# Mutating a minibinder against an SMI1/KNR4 family protein

The target was an SMI1/KNR4 family protein from *Amycolatopsis*, possibly a single domain of it.

Target sequence: MGASGWDYRAPYAGSVDATLIAVRERALASGDYLWPWEEFDAGETVPRPTTLAELDEAMEAEEFWDVGTHSILDVRGVATEDSFSAIRPLSARELDQVFGTRQPSAADFERVQQAGALAALEGESWSGRSVVIHRNGSPEEVYFWGHSGD

Starting binder sequence: SLEERAERLREEIYAIVEAMRKDKSPENKYLRAQIKKIAEFSDDPDDLRALLEFLESQQENGFSLDEFEAFVRERLPEFASPEMQERIRRRRRQ

Co-folded model of the target and the binder:
């Protein structure tokens, strides 16, 4: 509803799943996210997690979902269908329609991004999209984008 | 009084929220949190009645975050803004 948009471009780590884990670890280490328990004026504080496992534990609390992190930390995994708290990679049809190829290059990606065409592919709040960016037909990077939080 | 009417409507809304707790999904946790914020922060009985009627409809048909967000944008648009959400965060824990 008052959600924040986010995007991340990262080196391909062997799969979209592995790349998402790496991006989430980097976001956690950087501290570039909102921490729900720091947003309240009073009450007990929960310290920022230092690992994804600690984050997973904090995400069991209702207070986490009240506010969210407004970042990639709000999505927990990759899914083939749209679902809450997940990244859905662009489908083959979406890749063909938006990029004209199932293996977009960095130049393809940047052209489409500059045209604003990626925003129209976003789903509901608390979800995101990914696209693999290729170099000479091999995966090189993954781009993630979406919006989440209260 | 208007205040008494609002409070009675809040009590009915909170009863529905309590019933929703049996769904342990993160989506349901987020949805319950947003409903409670609106109920607590709104003082307008007409707005609270609209929320209650929406929730009663959802109890019959299943709760949908997409439908809830559409309802808020159309009927309670002030609660869809980032500025309002920040204000609510500051007040809820005081």
């Amino acid at each position: 509803m008052g959600a924040s948009g986010w995007d991340y471009r990262a080196p391909y780590a062997g799969s979209v799943d592995a790349t998402l884990i790496a991006v989430r670890e980097r976001a956690l280490a950087s501290g570039d996210y909102l921490w729900p328990w720091e947003e309240f004026d009073a009450g007990e504080t929960v310290p920022r997690p230092t690992t994804l496992a600690e984050l997973d534990e904090a995400m069991e609390a209702e207070e986490f979902w009240d506010v969210g992190t407004h970042s990639i930390l709000d999505v927990r995994g990759v899914a083939t269908e749209d679902s809450f708290s997940a990244i859905r990679p662009l489908s083959a049809r979406e890749l063909d329609q938006v990029f004209g190829t199932r293996q977009p290059s960095a130049a393809d990606f940047e052209r489409v991004q500059q045209a604003g065409a990626l925003a129209a592919l976003e789903g509901e709040s608390w979800s995101g999209r990914s696209v693999v960016i290729h170099r000479n037909g091999s995966p090189e990077e993954v781009y993630f984008w979406g919006h989440s939080g209260d | 009084s208007l205040e008494e009417r609002a409070e009675r409507l809040r009590e009915e809304i909170y009863a529905i929220v309590e019933a929703m707790r049996k769904d342990k999904s993160p989506e349901n946790k987020y949805l319950r949190a947003q409903i409670k914020k609106i109920a607590e922060f709104s003082d307008d009985p007409d707005d609270l009645r609209a929320l209650l009627e929406f929730l009663e409809s959802q109890q019959e048909n299943g709760f949908s975050l997409d439908e809830f967000e559409a309802f808020v944008r159309e009927r309670l648009p002030e609660f869809a803004s980032p500025e309002m959400q920040e204000r609510i965060r500051r007040r809820r824990r005081q």

All structures and binding changes described here were predicted by computer, and none was measured.

## 1. P26S/R89M

The first variant combined P26S in binder helix 2 with R89M in helix 5. P26 had rested against target W65, R76 and F84, while R89 had formed salt bridges with target E39 and D150 and touched V67. The pair presumably made the binder inferior to the baseline, which remained the starting design.

S26 kept W65 and F84 and hydrogen-bonded to R76, whereas M89 touched only target F40. Losing the charge that paired with two acids was a plausible cost, although the mutations were not separated.

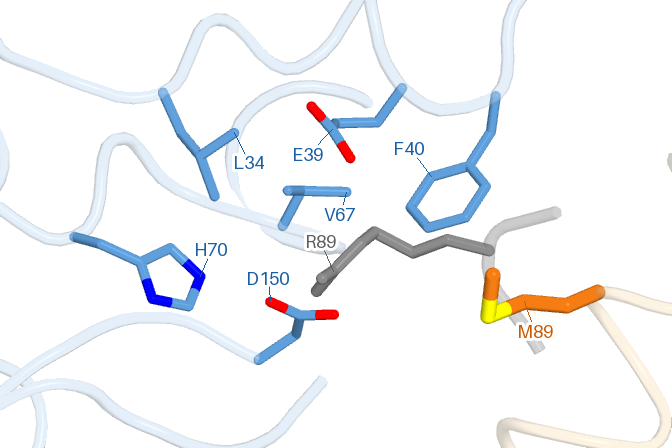
R89M near target E39, F40, V67 and D150, with the old side chain gray, the new one orange and target residues blue. The close-ups each come from a single predicted structure, whose polar contacts are dashed; the text follows the consensus of the predictions, so the two can differ.

## 2. A33L

Binder A33, in helix 2, lay against target D66. Benchmarked against the baseline, A33L placed far lower for predicted binding and was dropped.

No reliable bound arrangement emerged. Alanine fits where a helix approaches its partner closely, and leucine probably needed more room than was available.

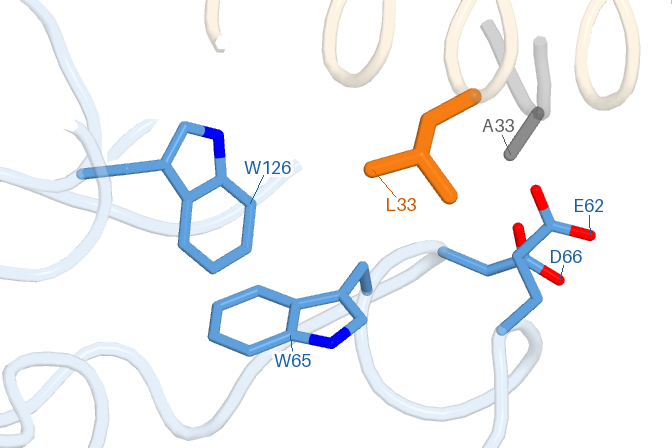
A33L beside target E62, W65, D66 and W126.

## 3. R90P

R90, in binder helix 5, had no consistent contact with the target. The model estimated that R90P greatly diminished binding, so the baseline stood.

The complex could not be placed with confidence. Proline lacks the backbone NH that a helix needs, and it may have distorted the segment carrying binder R89 and R92.

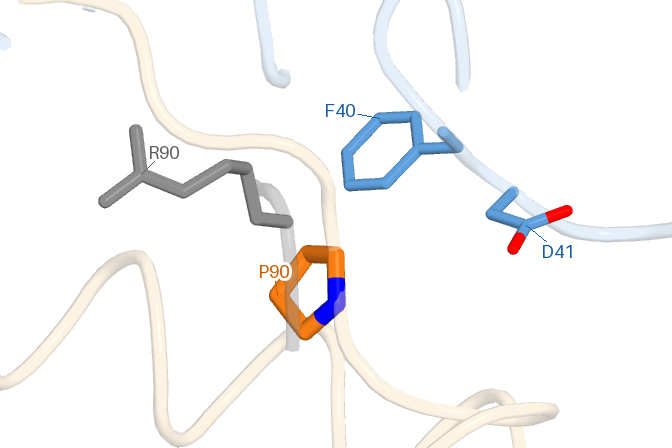
R90P with target F40 and D41.

## 4. R92K

Binder R92, also in helix 5, formed a salt bridge with target D66. R92K weakened predicted binding and was not kept.

K92 preserved that bridge, touched target F40 and made a backbone-to-backbone hydrogen bond with D41. Elsewhere, binder P82 lost target G2, and R89 lost V67. Charge alone was apparently insufficient, perhaps because arginine's broader tip positioned the helix better.

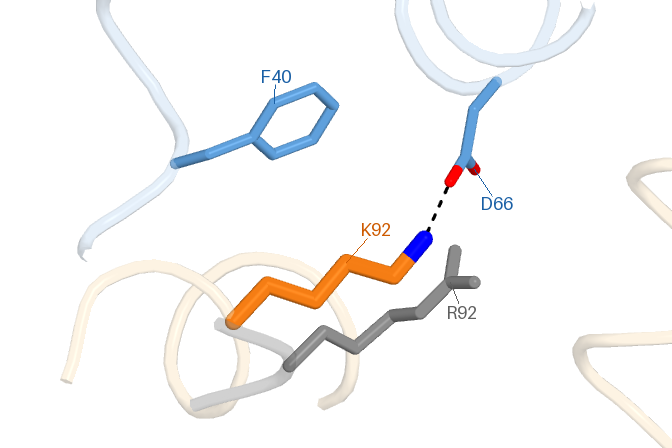
R92K with target F40 and D66.

## 5. E27D

E27, early in binder helix 2, leaned on target F84. Predicted affinity after E27D was sharply reduced, and the mutation was discarded.

The model found no dependable docking. Aspartate has the same charge but one fewer methylene, so it may have offered the ring less nonpolar surface, though this hardly explained so large a drop.

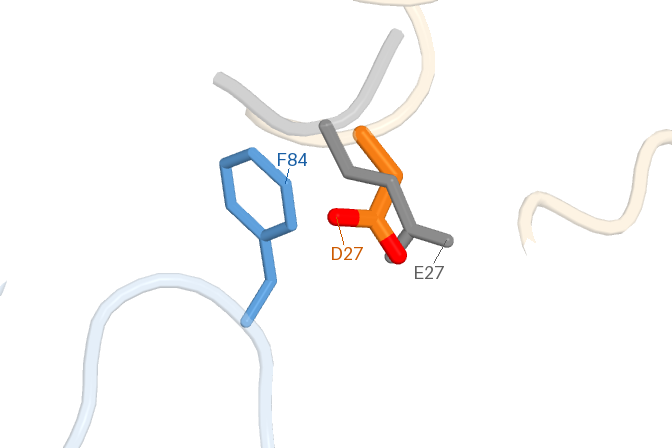
E27D near target F84, with the variant overlaid on the earlier design's pose.

## 6. Q94I

Q94, the binder's last residue, only grazed target D41. The Q94I variant's engagement with the target likely faded, leaving the baseline unchanged.

I94 made no lasting contact. An exposed hydrophobic side chain has little to offer, but the contacts gave no clear reason for the decline.

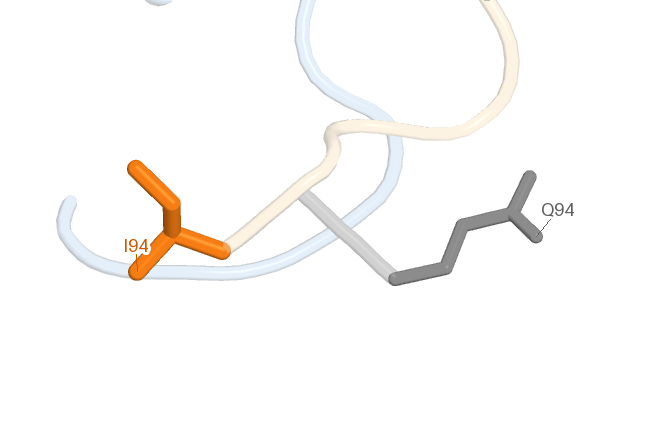
Q94I, with the old binder overlaid on the new pose and no target residue near enough to draw.

## 7. R90L

This variant placed leucine at binder position 90, where arginine had no regular partner on the target. R90L presumably left binding about on par with the baseline, and it was not adopted.

L90 found no partner either. Binder K29 gained a salt bridge to target E60, while K37 lost one to D150. Since helix-friendly leucine was tolerated, proline's earlier effect probably came through the backbone.

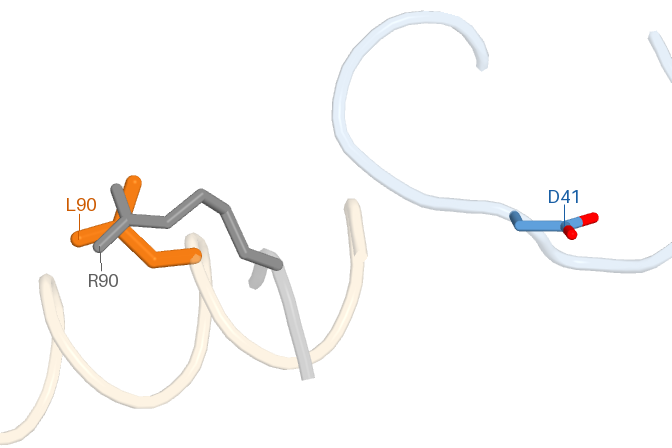
R90L near target D41.

## 8. F68N

F68, in binder helix 4, packed against target M1. Compared with the baseline, F68N came out far lower in predicted binding and was set aside.

No convincing complex was obtained. Small, polar asparagine could hardly replace an aromatic ring against methionine, and the change may also have loosened the packing of the binder's own helices.

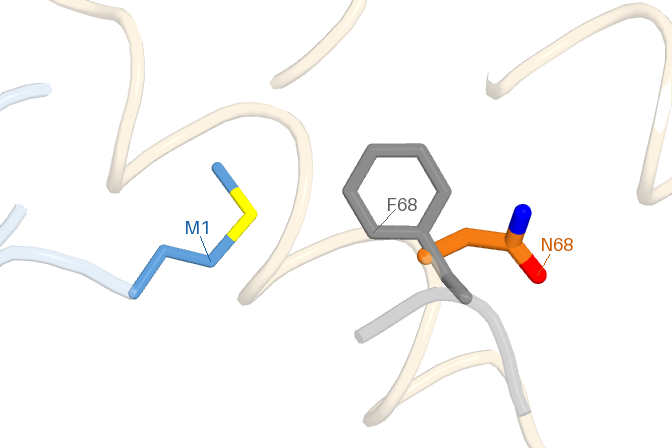
F68N near target M1, with the variant superimposed on the earlier design's pose.

## 9. R32P

Binder R32, within helix 2, made a salt bridge to target E62. By the model's estimate, R32P severely diminished binding, and the starting design stayed the baseline.

The binder's placement became uncertain. Proline removed the positive charge and probably bent the helix that supplied most of the interface, so the two costs could not be told apart.

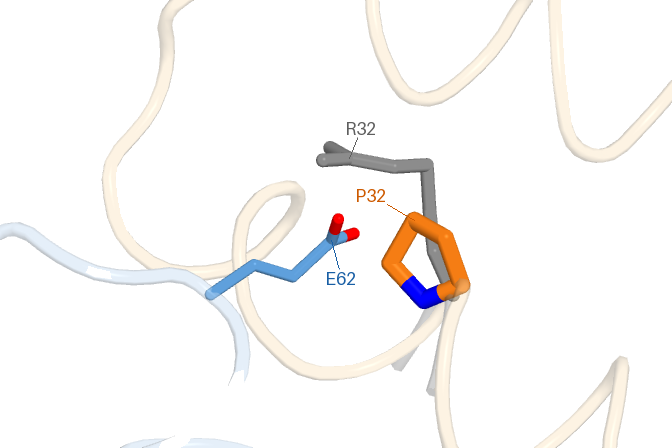
R32P and target E62, with the variant laid over the earlier design's pose.

## 10. L31I

L31 sat in binder helix 2 without consistently touching the target. L31I improved predicted binding and became the new baseline.

I31 also stayed clear of the target, but an unfavorable approach between binder E69 and target E124 disappeared. The branched side chain may have adjusted the binder's internal packing, although the contacts did not establish a cause.

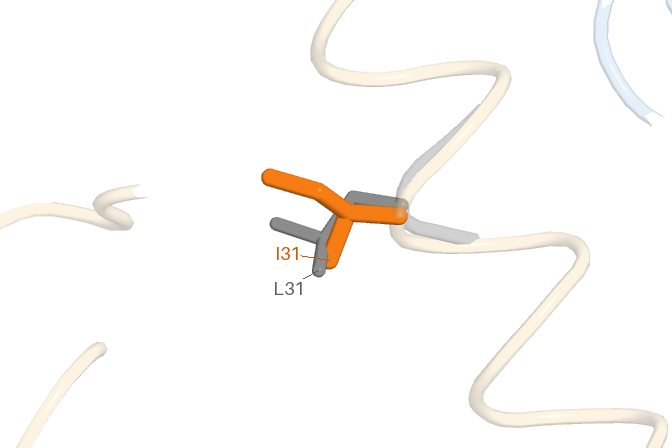
L31I, with no target residue close enough to show.

## 11. R89W

In the new baseline, binder R89 still bridged target E39 and D150 and touched V67. Modelled affinity after R89W was greatly reduced, so arginine stayed.

W89 lay against target M1 and the binder shifted, with its Q34 and K37 losing hydrogen bonds to the backbone of target D66. A bulky, neutral ring seemed poorly suited to a site between two carboxylates. This single mutation also strengthened the suspicion about R89M in the first variant.

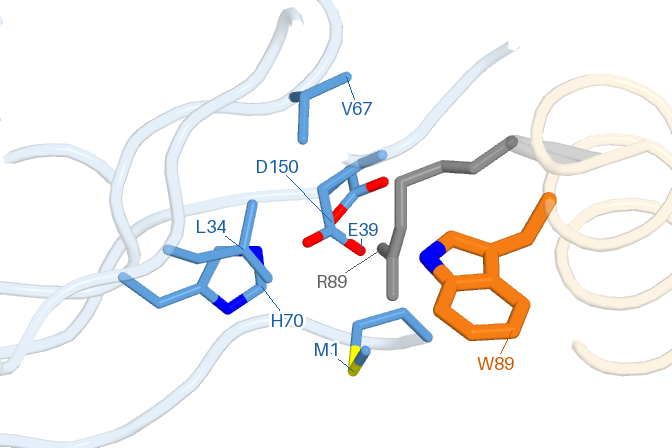
R89W among target M1, E39, V67 and D150.

## 12. R93N

R93, near the end of binder helix 5, rested on target F40. The R93N variant's hold on the target likely slackened, and it was not carried forward.

N93 merely brushed target A42. Arginine's long side chain can lie across an aromatic ring, and asparagine was probably too short to do so.

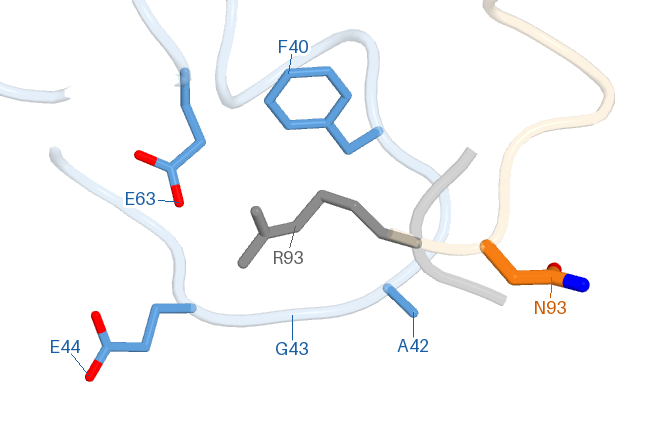
R93N near target F40, A42 and E63.

## 13. P26D

In the baseline, binder P26 contacted target W65 and F84 from the start of helix 2. For binding the target, P26D presumably made the design superior, and the baseline became P26D/L31I.

D26 kept both aromatic contacts and added a salt bridge to target R76, which apparently outweighed its closeness to the like-charged E60. Aspartate also suits a helix's first turn. Binder K29 gained a bridge to target E60, but that had appeared in weaker variants too, making the R76 pairing the more persuasive explanation.

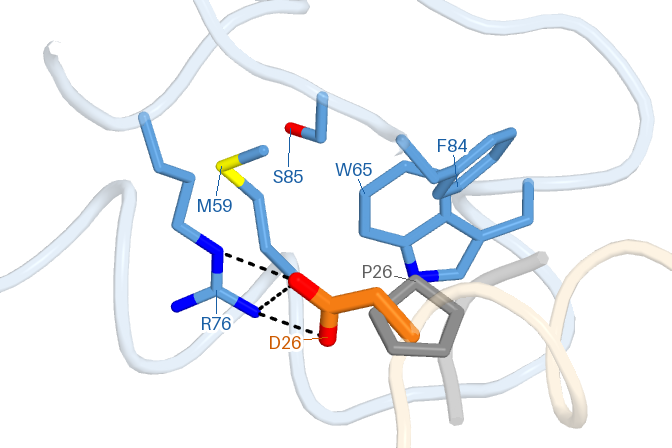
P26D with target W65, R76 and F84.

## 14. K29R/R89N

Binder K29 packed against target E60 and W65, engaging E60 through both a salt bridge and a hydrogen bond to its backbone. Binder R89 paired with target E39 and D150. Set against the baseline, K29R/R89N fell lower in predicted binding and was dropped.

R29 kept the packing and hydrogen bond but lost the salt bridge, while N89 only skimmed target M1 and D150. Binder Q34 and K37 also lost their hydrogen bonds to the target backbone. The result fitted a need for arginine at 89, though K29R could have contributed.

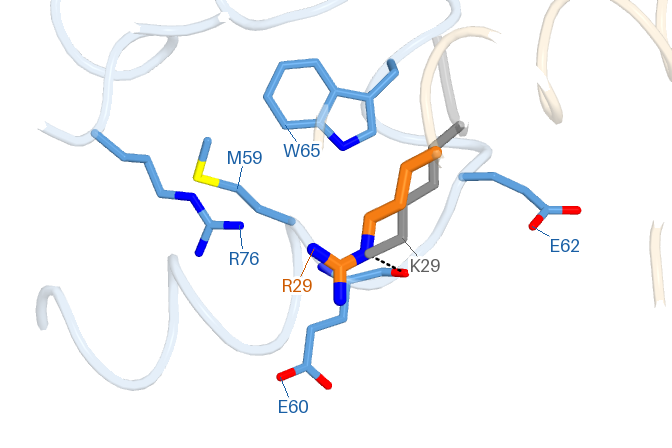
K29R beside target E60, E62, W65 and R76.

## 15. Q34Y

Q34, in binder helix 2, hydrogen-bonded to the backbone of target W65 and D66. The model estimated a steep loss of binding for Q34Y, and the baseline held.

No trustworthy bound structure resulted. Tyrosine's rigid ring may have crowded the target backbone where a flexible side chain had fitted.

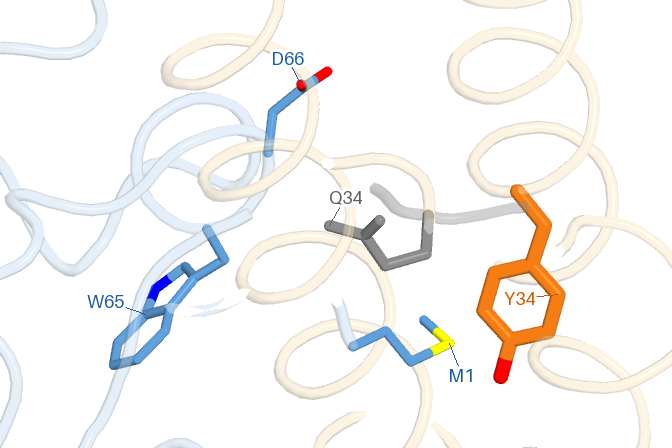
Q34Y near target M1, W65 and D66, with the variant placed on the earlier design's pose.

## 16. A33N/R92K

Binder A33 now nestled against target E62, W65 and D66, and binder R92 touched target F40 while bridging to D66. A33N/R92K weakened computed binding, and neither mutation was kept.

N33 stayed against D66 and hydrogen-bonded to the E62 backbone, but no longer packed on W65. K92 kept its salt bridge without F40, and binder K29 lost its bridge to target E60. Because R92K alone had lowered the prediction in an earlier background, asparagine's share was unclear.

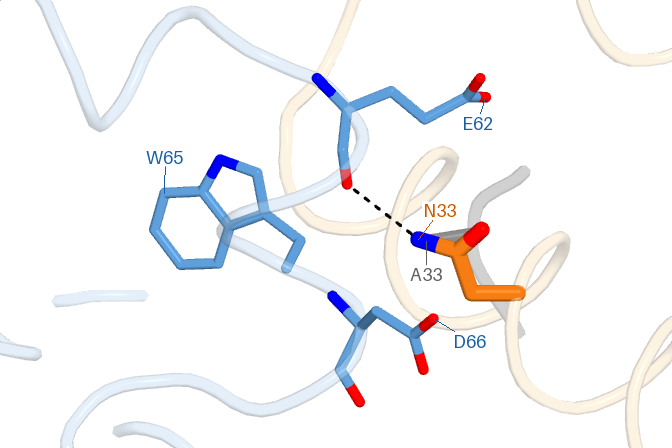
A33N with target E62, W65 and D66.

## 17. Q34R/R90E

Binder Q34 had been bonded to the backbone of target W65 and D66, whereas binder R90 had no stable contact. Predicted affinity after Q34R/R90E was improved, and both mutations entered the baseline.

Neither new side chain held a steady target contact. Binder K29 gained packing on target E62, and binder E86 hydrogen-bonded to the backbone of target M1, while binder V72 lost M1. R34 may have suited the generally acidic surface, and E90 may have steadied its arginine-rich helix, but neither effect was isolated. Glutamine's hydrogen bonds were apparently dispensable here, which pointed toward shape as tyrosine's problem.

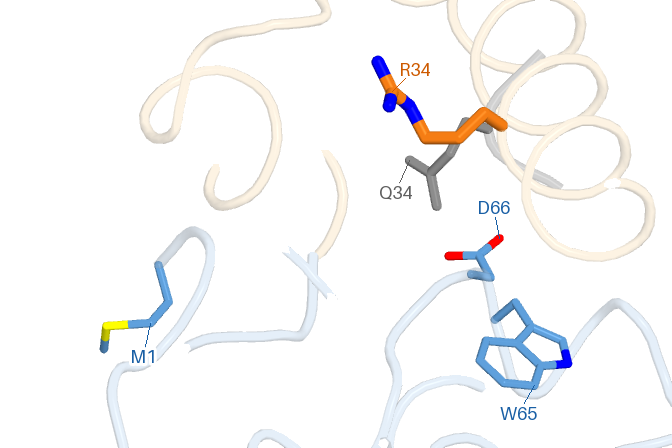
Q34R near target M1, W65 and D66.

## The resulting design

The best design was P26D/L31I/Q34R/R90E. Its predicted binding was far better than that of the start, and its interface was modelled with confidence.

Final binder sequence: SLEERAERLREEIYAIVEAMRKDKSDENKYIRARIKKIAEFSDDPDDLRALLEFLESQQENGFSLDEFEAFVRERLPEFASPEMQERIRERRRQ

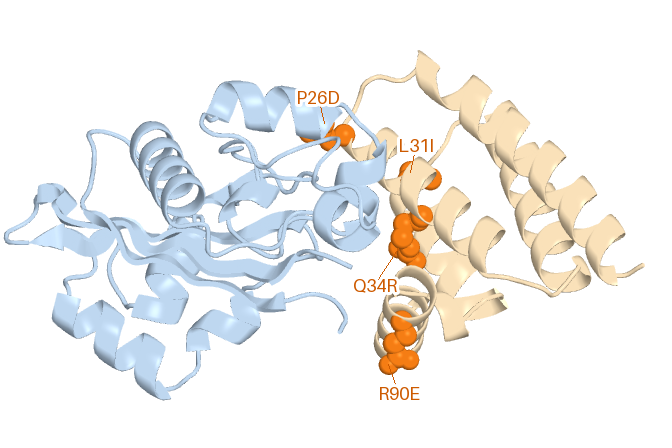
The whole final complex, with the target pale blue, the binder pale orange and side chains that differ from the start as orange spheres.

## What the predictions favored

Binder helix 2 carried most of the interface. D26, E27, K29, Y30 and A33, joined by L65 from helix 4, covered the target's aromatic patch of W65, F84 and W126. The predictions favored aspartate at 26 opposite target R76, glutamate over aspartate at 27, and a small residue at 33.

Around this patch, the target's acids called for long, positive side chains. Binder K29 paired with target E60, while R21, R32 and K36 paired with E62, and K37 with D66 and D150, although most of these positions were never varied. In binder helix 5, arginine was preferred at 89, between target E39 and D150, and at 92, beside D66 and F40. It also fared better than asparagine at 93.

Among binder positions without steady target contact in the final model, the predictions supported isoleucine at 31, phenylalanine at 68, and R34 with E90 as a pair. They argued against proline within the contacting helices, leucine at 33, tyrosine at 34, isoleucine at 94 and neutral replacements for R89.